Scientist: A phenylalanine near the end of the target chain offers its ring to the binder, in a site rich in arginines. The target is a periplasmic heavy metal sensor from Bacteroidales, and the design is a 66-residue minibinder.

Target: MKRFLLILAIALTTLQVYGQGNRKFDPKKFEAELEQFIVTDAALTPQEASAFFPIYKEMQRKQRMLFNKVRRYRHVDIGDDKSCLEAIKNRDEAELEIKKLQQQYHLKFCEILPAKKVLRIIRAEDKFHRQAFRRATGRK

Starting design: MSSDIVDLPDYADEIIEKAPGLSDELKGLIRYLAMNSMSEDVAKILQHGAEKGSLQAMIDFVDELD

The predicted pose of the binder on its target:
């Protein structure tokens, strides 16, 4: 009894300290929490999760690479028509590349999971991201 | 107007530069979501926040989505 109360008190104190305004975003912890949320919300079996998450992480890595590539095109001076035309072309090509990447990986997910679970995963990610935003702003 | 997915990192940068009252955790989350989320709702939240330059506007918009 007393050990449980002590452990609970330490956990509550630790949570309170971590809730103070010095917290920094930890992407590895965030991704681990997201993965657990997806497993639960999409009802993935351990076998399904083991097959899915390596591919999901590969998609995220490639998507980050595309966004980094796109950032190089956004600082174009307006005063030169040739540079503006090139910026428009690069922007449109990048938009297509990102959308094509997402399409390719959604099809890959459907090769290893039932499509209903893939749709649940897409919706679970959305729910988790909105919840994370609310928590970070101090809202419930 | 359709979500401009290629602009999401710029929306994040603009929010972080201009909106007052952002914690380091929230800045990190905003940067992360801009490059890693496939959600249309997240894209709209970031776009709206960049347009208004306001954390409160983003919070209000999230409440409308629910």
């Amino acid at each position: 009894m007393k050990r449980f109360l002590l452990i609970l008190a330490i956990a509550l104190t630790t949570l309170q300290v971590y809730g103070q305004g010095n917290r920094k975003f930890d992407p590895k912890k965030f991704e681990a929490e997201l993965e657990q949320f997806i497993v639960t919300d999409a009802a993935l079996t351990p076998q399904e999760a083991s097959a899915f998450f390596p591919i999901y992480k590969e998609m995220q890595r490639k998507q980050r690479m595309l966004f980094n590539k796109v950032r190089r095109y956004r600082h174009v001076d307006i005063g030169d028509d040739k540079s503006c035309l090139e910026a428009i072309k690069n922007r449109d090509e990048a938009e297509l590349e990102i959308k094509k990447l997402q399409q390719q990986y959604h099809l890959k997910f459907c090769e290893i999971l039932p499509a209903k679970k893939v749709l649940r995963i897409i919706r679970a990610e959305d729910k988790f991201h909105r919840q994370a935003f609310r928590r970070a702003t101090g809202r419930k | 107007m359709s979500s401009d997915i290629v602009d999401l990192p710029d929306y994040a940068d603009e929010i972080i530069e201009k909106a007052p009252g952002l914690s380091d955790e929230l800045k990190g989350l905003i940067r992360y979501l801009a490059m890693n989320s496939m959600s249309e709702d997240v894209a709209k939240i970031l776009q709206h926040g960049a347009e208004k330059g306001s954390l409160q506007a983003m919070i209000d918009f999230v409440d409308e989505l629910d």

Colleague: That residue is the target's Phe133. All the structures and binding effects we discuss are computed, and none is measured.

Scientist: With the V6K substitution, does the binder become less sticky toward the target?

Colleague: Yes, it is predicted to be far less sticky. In helix 1, the binder's Val6 nestles against the target's Val70, Arg91, Ala94 and Glu95. Lysine finds no lasting partner, and the binder's Asp4 loses its salt bridge to Arg91. A charge probably suits this partly nonpolar patch poorly, and the starting design stays.

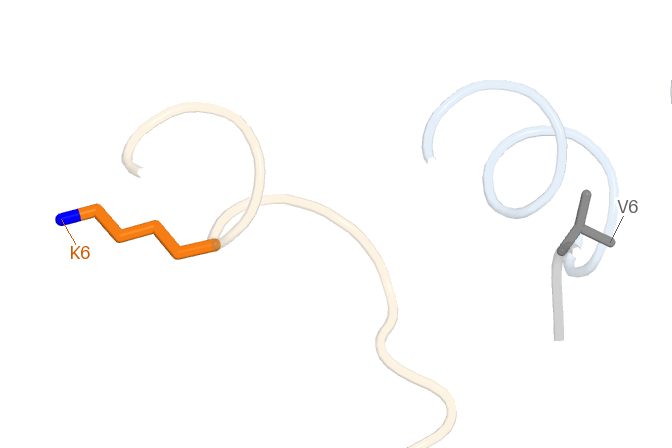
V6K, with the old binder laid onto the new pose, the old side chain gray and the new one orange; target residues, blue in close-ups, are too distant to draw. These views use one predicted model apiece and draw its polar contacts as dashes; the discussion ignores those that don't recur across predictions.

Scientist: What verdict would you give P9Q for binding the target?

Colleague: Favourable; predicted binding goes up. Pro9 in helix 1 rests on the target's Phe67 and Arg71. Glutamine hydrogen-bonds to the Phe67 backbone and lies along Arg71 and Arg74, though the binder's Asp13 loses its salt bridge to Arg71. The new bond may help, as may removing proline from a helix. This becomes the best design so far.

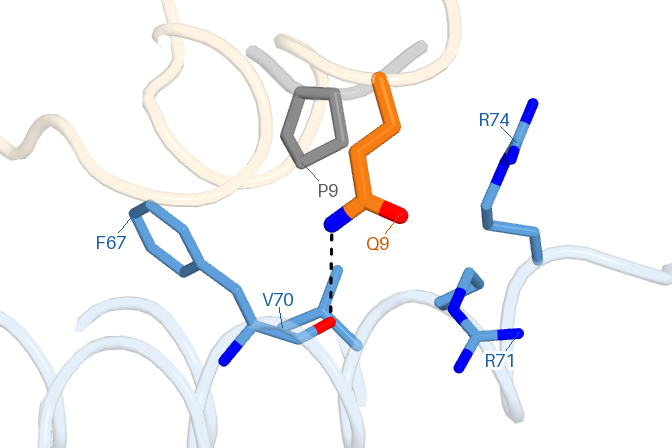
P9Q with the target's Phe67, Val70, Arg71 and Arg74.

Scientist: Does L29Y with V42Y leave binding better or worse than in the best design so far?

Colleague: Far worse, by prediction. In helix 2, Tyr29 keeps leucine's contacts with the target's Phe25, Phe30, Ala132 and Phe133, adding a hydrogen bond to the His129 backbone. In helix 3, Tyr42 meets His129 as valine does. However, the binder's Leu33 and Leu46 come off Phe133. Extra bulk may disturb the packing, but neither substitution can be blamed alone. Both are dropped.

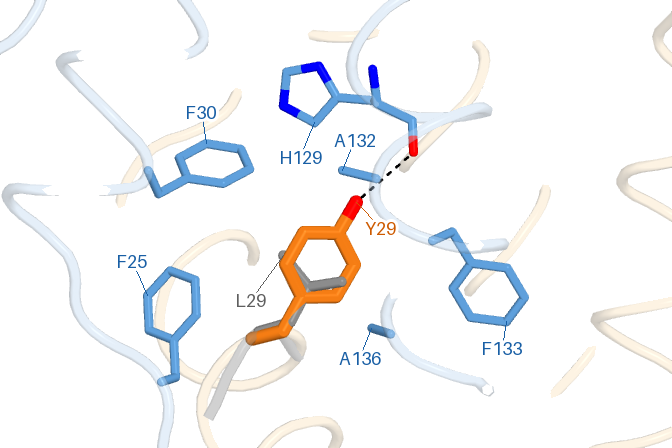
L29Y among the target's Phe25, Phe30, His129, Ala132 and Phe133.

Scientist: With D4S and I5F together, does the binder become less sticky?

Colleague: No, it is predicted to become stickier, and both carry forward. Just before helix 1, Asp4 pairs with the target's Arg91 but sits near the negative Glu95; serine hydrogen-bonds to both. Phe5 keeps isoleucine's contacts with the target's Phe67 and Ile98, and the backbones of binder residues 5 and 6 gain hydrogen bonds to Glu95. Relief of charge repulsion is plausible, though this step cannot divide the credit.

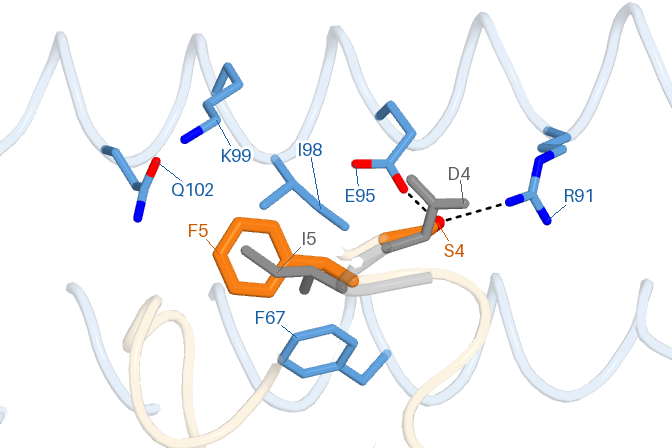
D4S and I5F with the target's Phe67, Arg91, Glu95 and Ile98.

Scientist: What is your verdict on V6K in this new background?

Colleague: Strongly unfavourable; computed binding falls a long way. Here Lys6 forms a salt bridge with the target's Asp92, but it sits near the positive Arg91 and gives up valine's contacts with Val70 and Ala94. The binder's Ser4 and Phe5 also lose hydrogen bonds. The salt bridge apparently cannot repay those losses, so valine stays.

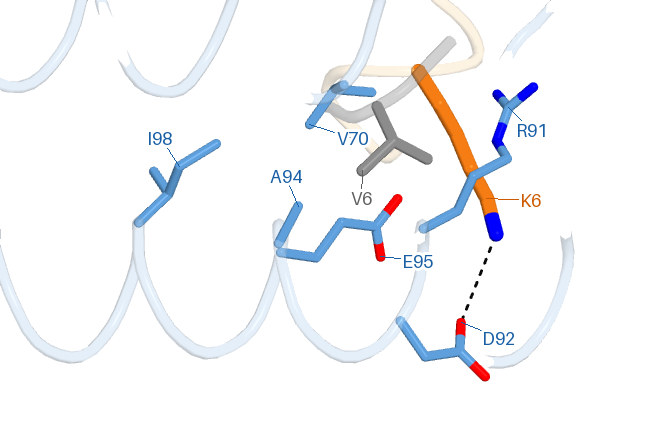
V6K with the target's Val70, Arg91, Asp92, Ala94 and Glu95.

Scientist: Tell me whether M58I leaves binding better or worse.

Colleague: Better in the prediction, so it joins the best design so far. Met58 in helix 4 lies against the target's Phe133, whereas isoleucine only grazes it, and the binder's Met38 loses contact with the target's Phe67. These contacts do not explain the gain.

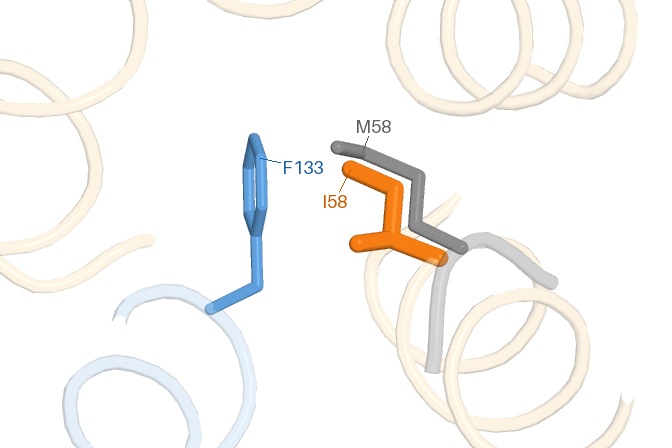
M58I beside the target's Phe133.

Scientist: Does I45E make the binder less sticky?

Colleague: Yes, much less sticky, as modelled. Ile45 in helix 3 sits against the target's Phe133, while glutamate lies against Arg130 instead. The binder's Leu46 also leaves Phe133, and its Leu33 leaves the target's Phe30. A carboxylate probably disrupts this hydrophobic cluster, and isoleucine is retained.

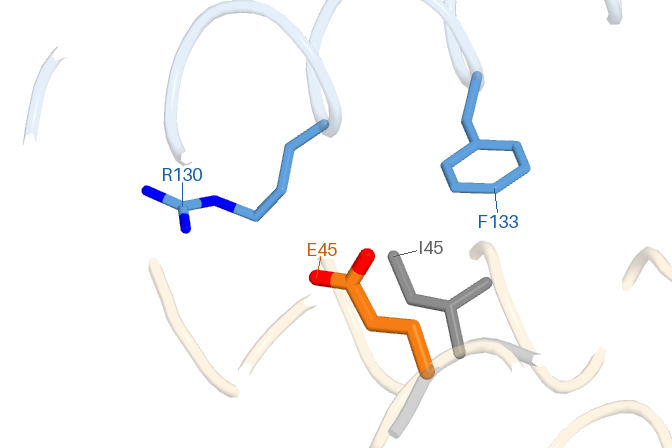
I45E with the target's Arg130 and Phe133.

Scientist: How would you judge M1Q?

Colleague: Neutral; predicted binding is about flat. At the binder's N-terminal tip, neither methionine nor glutamine keeps hold of the target. The binder's Gln9 slips off the target's Arg74 at no evident cost, and Met1 stays.

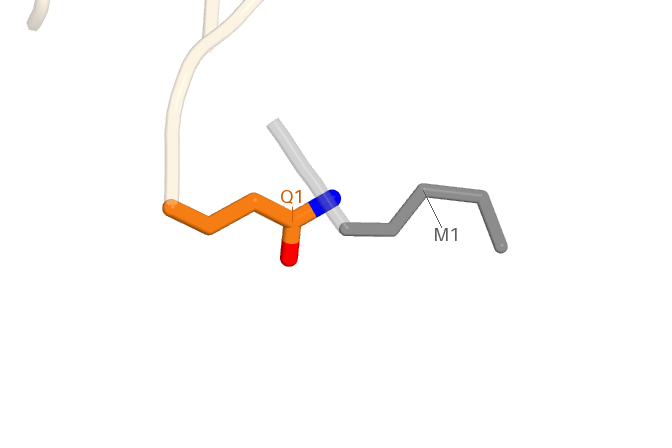
M1Q, with the old binder laid onto the new pose and no target residue near enough to draw.

Scientist: Is binding better or worse with V6Y and I59H together?

Colleague: Neither; it is predicted to be about equal. Tyr6 keeps valine's partners and also reaches the target's Tyr73, hydrogen-bonding to its backbone. In helix 4, His59 keeps isoleucine's contacts with the target's Thr137 and Arg139 and adds a hydrogen bond to Arg139. Position 6 seems to have room for a ring, though the two effects could offset each other. Neither is kept.

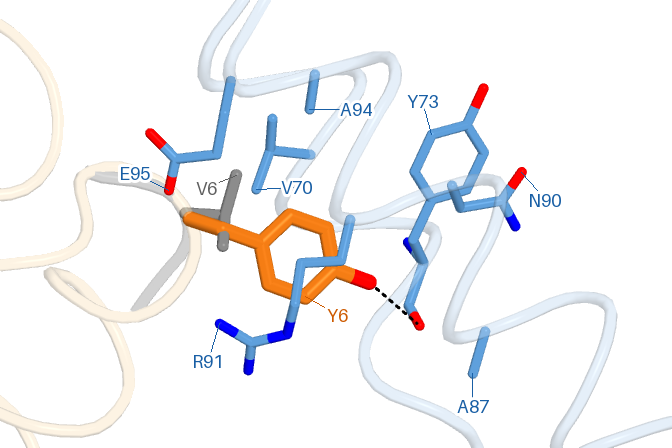
V6Y with the target's Val70, Tyr73, Arg91, Ala94 and Glu95.

Scientist: With G28L, is the binder less sticky?

Colleague: No, it is expected to be about equally sticky. Gly28 in helix 2 hardly reaches the target's Phe25, and leucine settles against that ring. The binder's Met38 and Asp41 gain contacts too, yet the additions bring no clear benefit, so glycine remains.

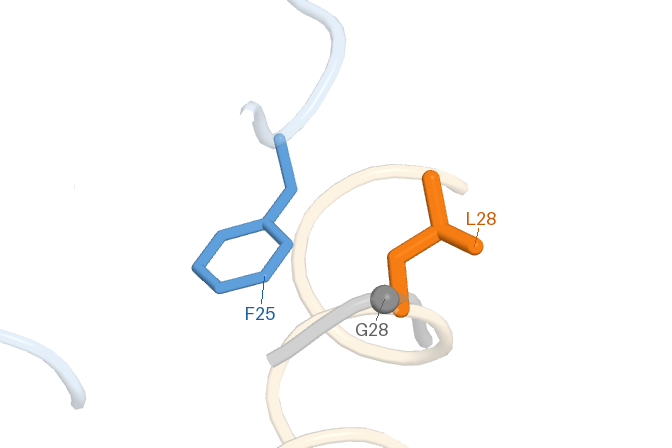
G28L beside the target's Phe25.

Scientist: What verdict does D63N get?

Colleague: Neutral; computed binding hardly moves. Asp63 in helix 4 forms a salt bridge with the target's Arg139, while uncharged asparagine merely brushes Arg134. That bridge seems dispensable, perhaps because water competes for such charges. The design keeps aspartate.

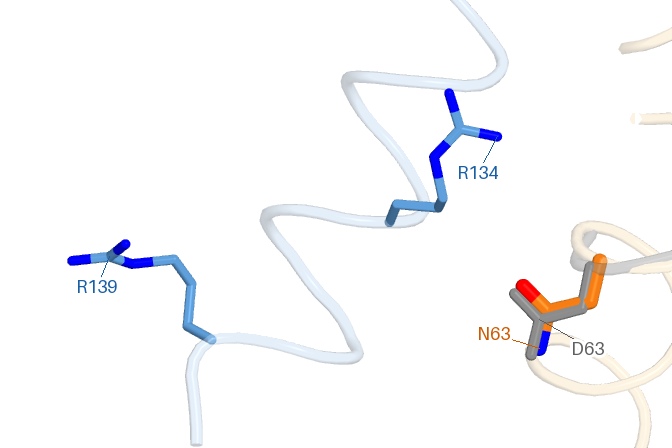
D63N with the target's Arg134 and Arg139.

Scientist: Does E25D bind better or worse than the best design so far?

Colleague: Neither; the predictions look about equal. Glu25 in helix 2 leans on the target's Arg23, and their backbones share a hydrogen bond. The shorter aspartate only skims Arg23, Lys24, Phe25 and Ala136. The hold on this target loop appears to matter little, and Glu25 stays.

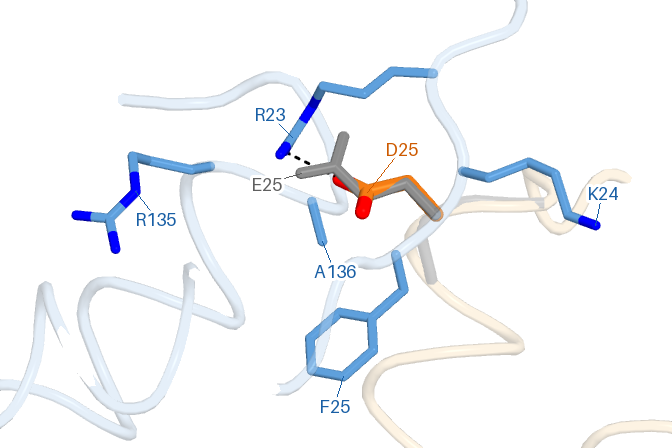
E25D with the target's Arg23, Lys24, Phe25 and Ala136.

Scientist: Does the F61M variant become less sticky?

Colleague: No, it is predicted to be stickier, and it becomes the best design so far. Neither side chain at this helix 4 position has a sustained contact with the target. Elsewhere, the binder's Ile58 now rests on the target's Phe133, while its Leu65 leaves Arg130. Repacking within the binder could be responsible, but that is an inference.

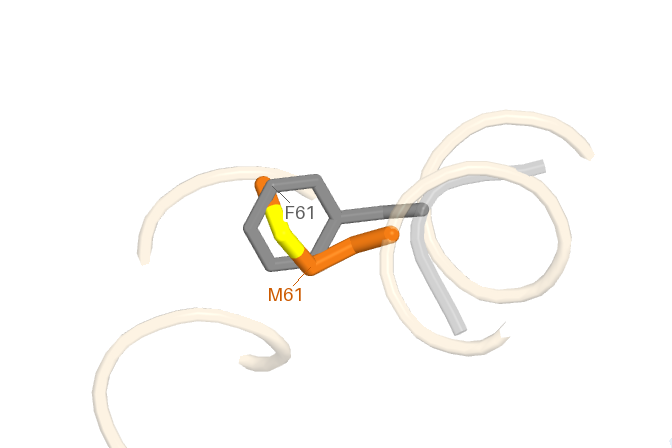
F61M, with no target residue close enough to draw.

Scientist: What is the verdict on I45V?

Colleague: Neutral; modelled binding is level. Valine touches the target's Phe133 as isoleucine does, although the binder's Ile58 loses that contact. A slightly smaller hydrophobic side chain seems sufficient here, but without a gain it is not adopted.

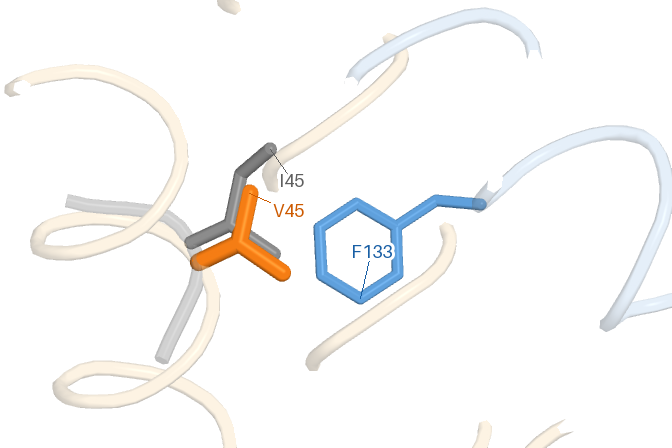
I45V beside the target's Phe133.

Scientist: Tell me whether L29W with D41R leaves binding better or worse.

Colleague: Far worse, as predicted by computation. Trp29 keeps leucine's partners and adds the target's His129, but the binder's Leu26 comes off Phe133. In helix 3, Asp41 pairs with the target's Arg130 while near the like-charged Asp126; arginine reverses this, pairing with Asp126 while near Arg130. Crowding at position 29 would fit the tyrosine step too, though neither step isolates it. Both substitutions are left out.

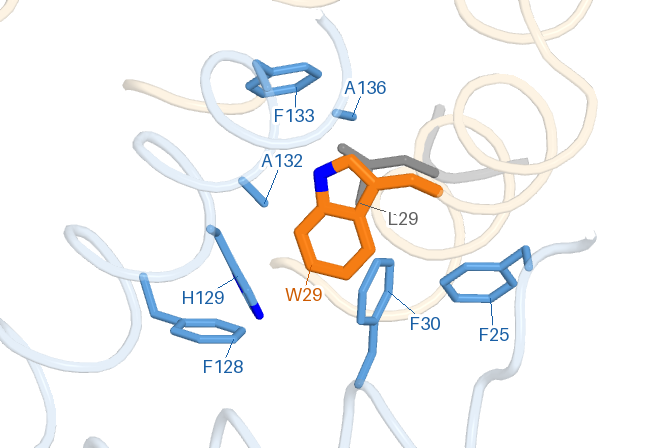
L29W among the target's Phe25, Phe30, His129, Ala132 and Phe133.

Scientist: Is the binder less sticky with F5M?

Colleague: No, about equally sticky in the prediction. The binder's Phe5 touches the target's Phe67, Ile98 and Lys99, while methionine keeps only Ile98. The backbone hydrogen bonds from binder residues 5 and 6 to Glu95 also go. Neither those bonds nor the ring seems essential, but phenylalanine stays.

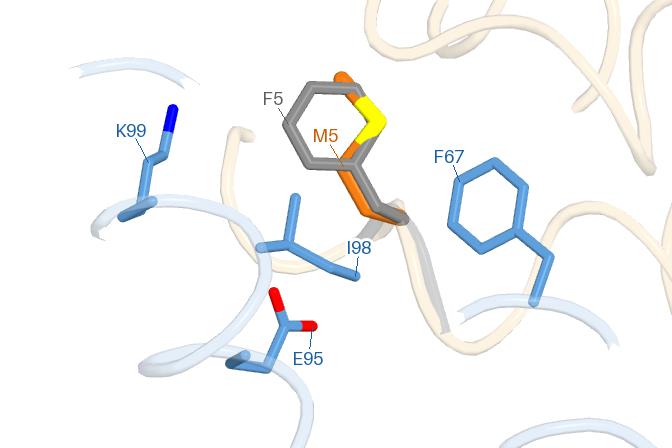
F5M with the target's Phe67, Glu95, Ile98 and Lys99.

Scientist: What verdict would you give I45E now that Met61 is present?

Colleague: Very unfavourable; predicted binding drops sharply. Glutamate gives up isoleucine's contact with the target's Phe133 and finds no stable replacement. The binder's Leu26, Leu33 and Ile58 lose the target's Thr137, Phe30 and Phe133, respectively. Since valine is tolerated, charge in a nonpolar cluster is the likely problem, and Ile45 stays.

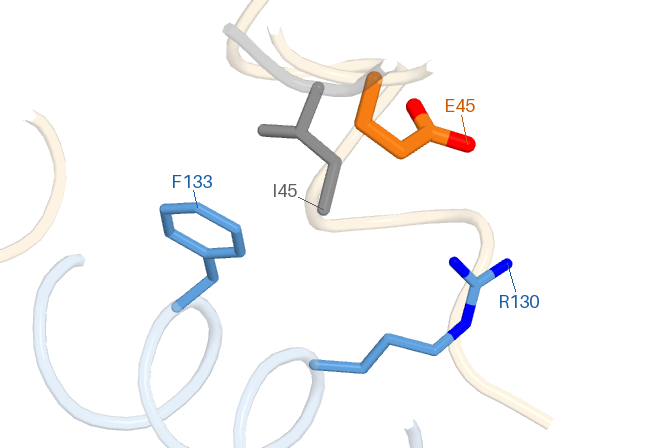
I45E in the Met61 background, with the target's Arg130 and Phe133.

Scientist: Which design is best overall?

Colleague: The one carrying D4S, I5F, P9Q, M58I and F61M. It is predicted to bind far better than the start, and its interface is modelled with confidence.

Final design: MSSSFVDLQDYADEIIEKAPGLSDELKGLIRYLAMNSMSEDVAKILQHGAEKGSLQAIIDMVDELD

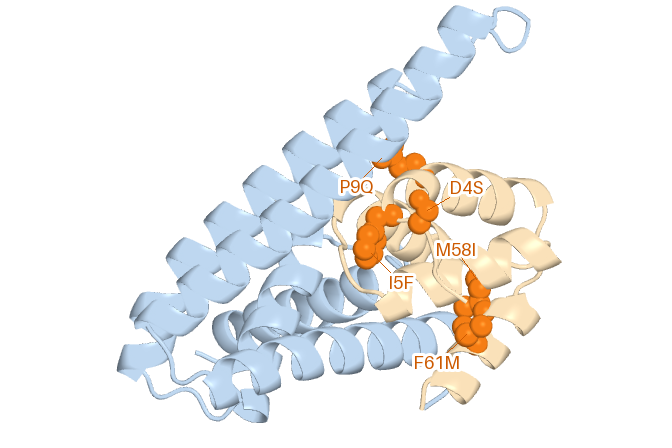
The whole final complex, with the target pale blue, the binder pale orange and the side chains that differ from the start as orange spheres.

Scientist: What does this target want from a binder?

Colleague: The predictions favour a hydrophobic cluster around the target's Phe133, supplied by the binder's Leu26, Leu29, Leu33, Ile45, Leu46, Ile58 and Val62. Position 45 takes isoleucine or valine. Isoleucine is preferred to methionine at 58, and methionine to phenylalanine at 61, outside the direct interface.

Around helix 1, they favour an uncharged side chain at position 6 that can cover the target's Val70 and Ala94, and glutamine over proline at 9. Serine at 4, bonding to the target's Arg91 and Glu95, does well alongside phenylalanine or methionine at 5. Binder aspartates pair with the surrounding target arginines, though the charge at 63 appears optional.

They argue against lysine at 6 and glutamate at 45. Large aromatics at 29 also look risky, with less certainty because each comes with a second substitution. Extra contacts alone do not ensure better predicted binding, so preserve the nonpolar packing first and keep charges at its edges.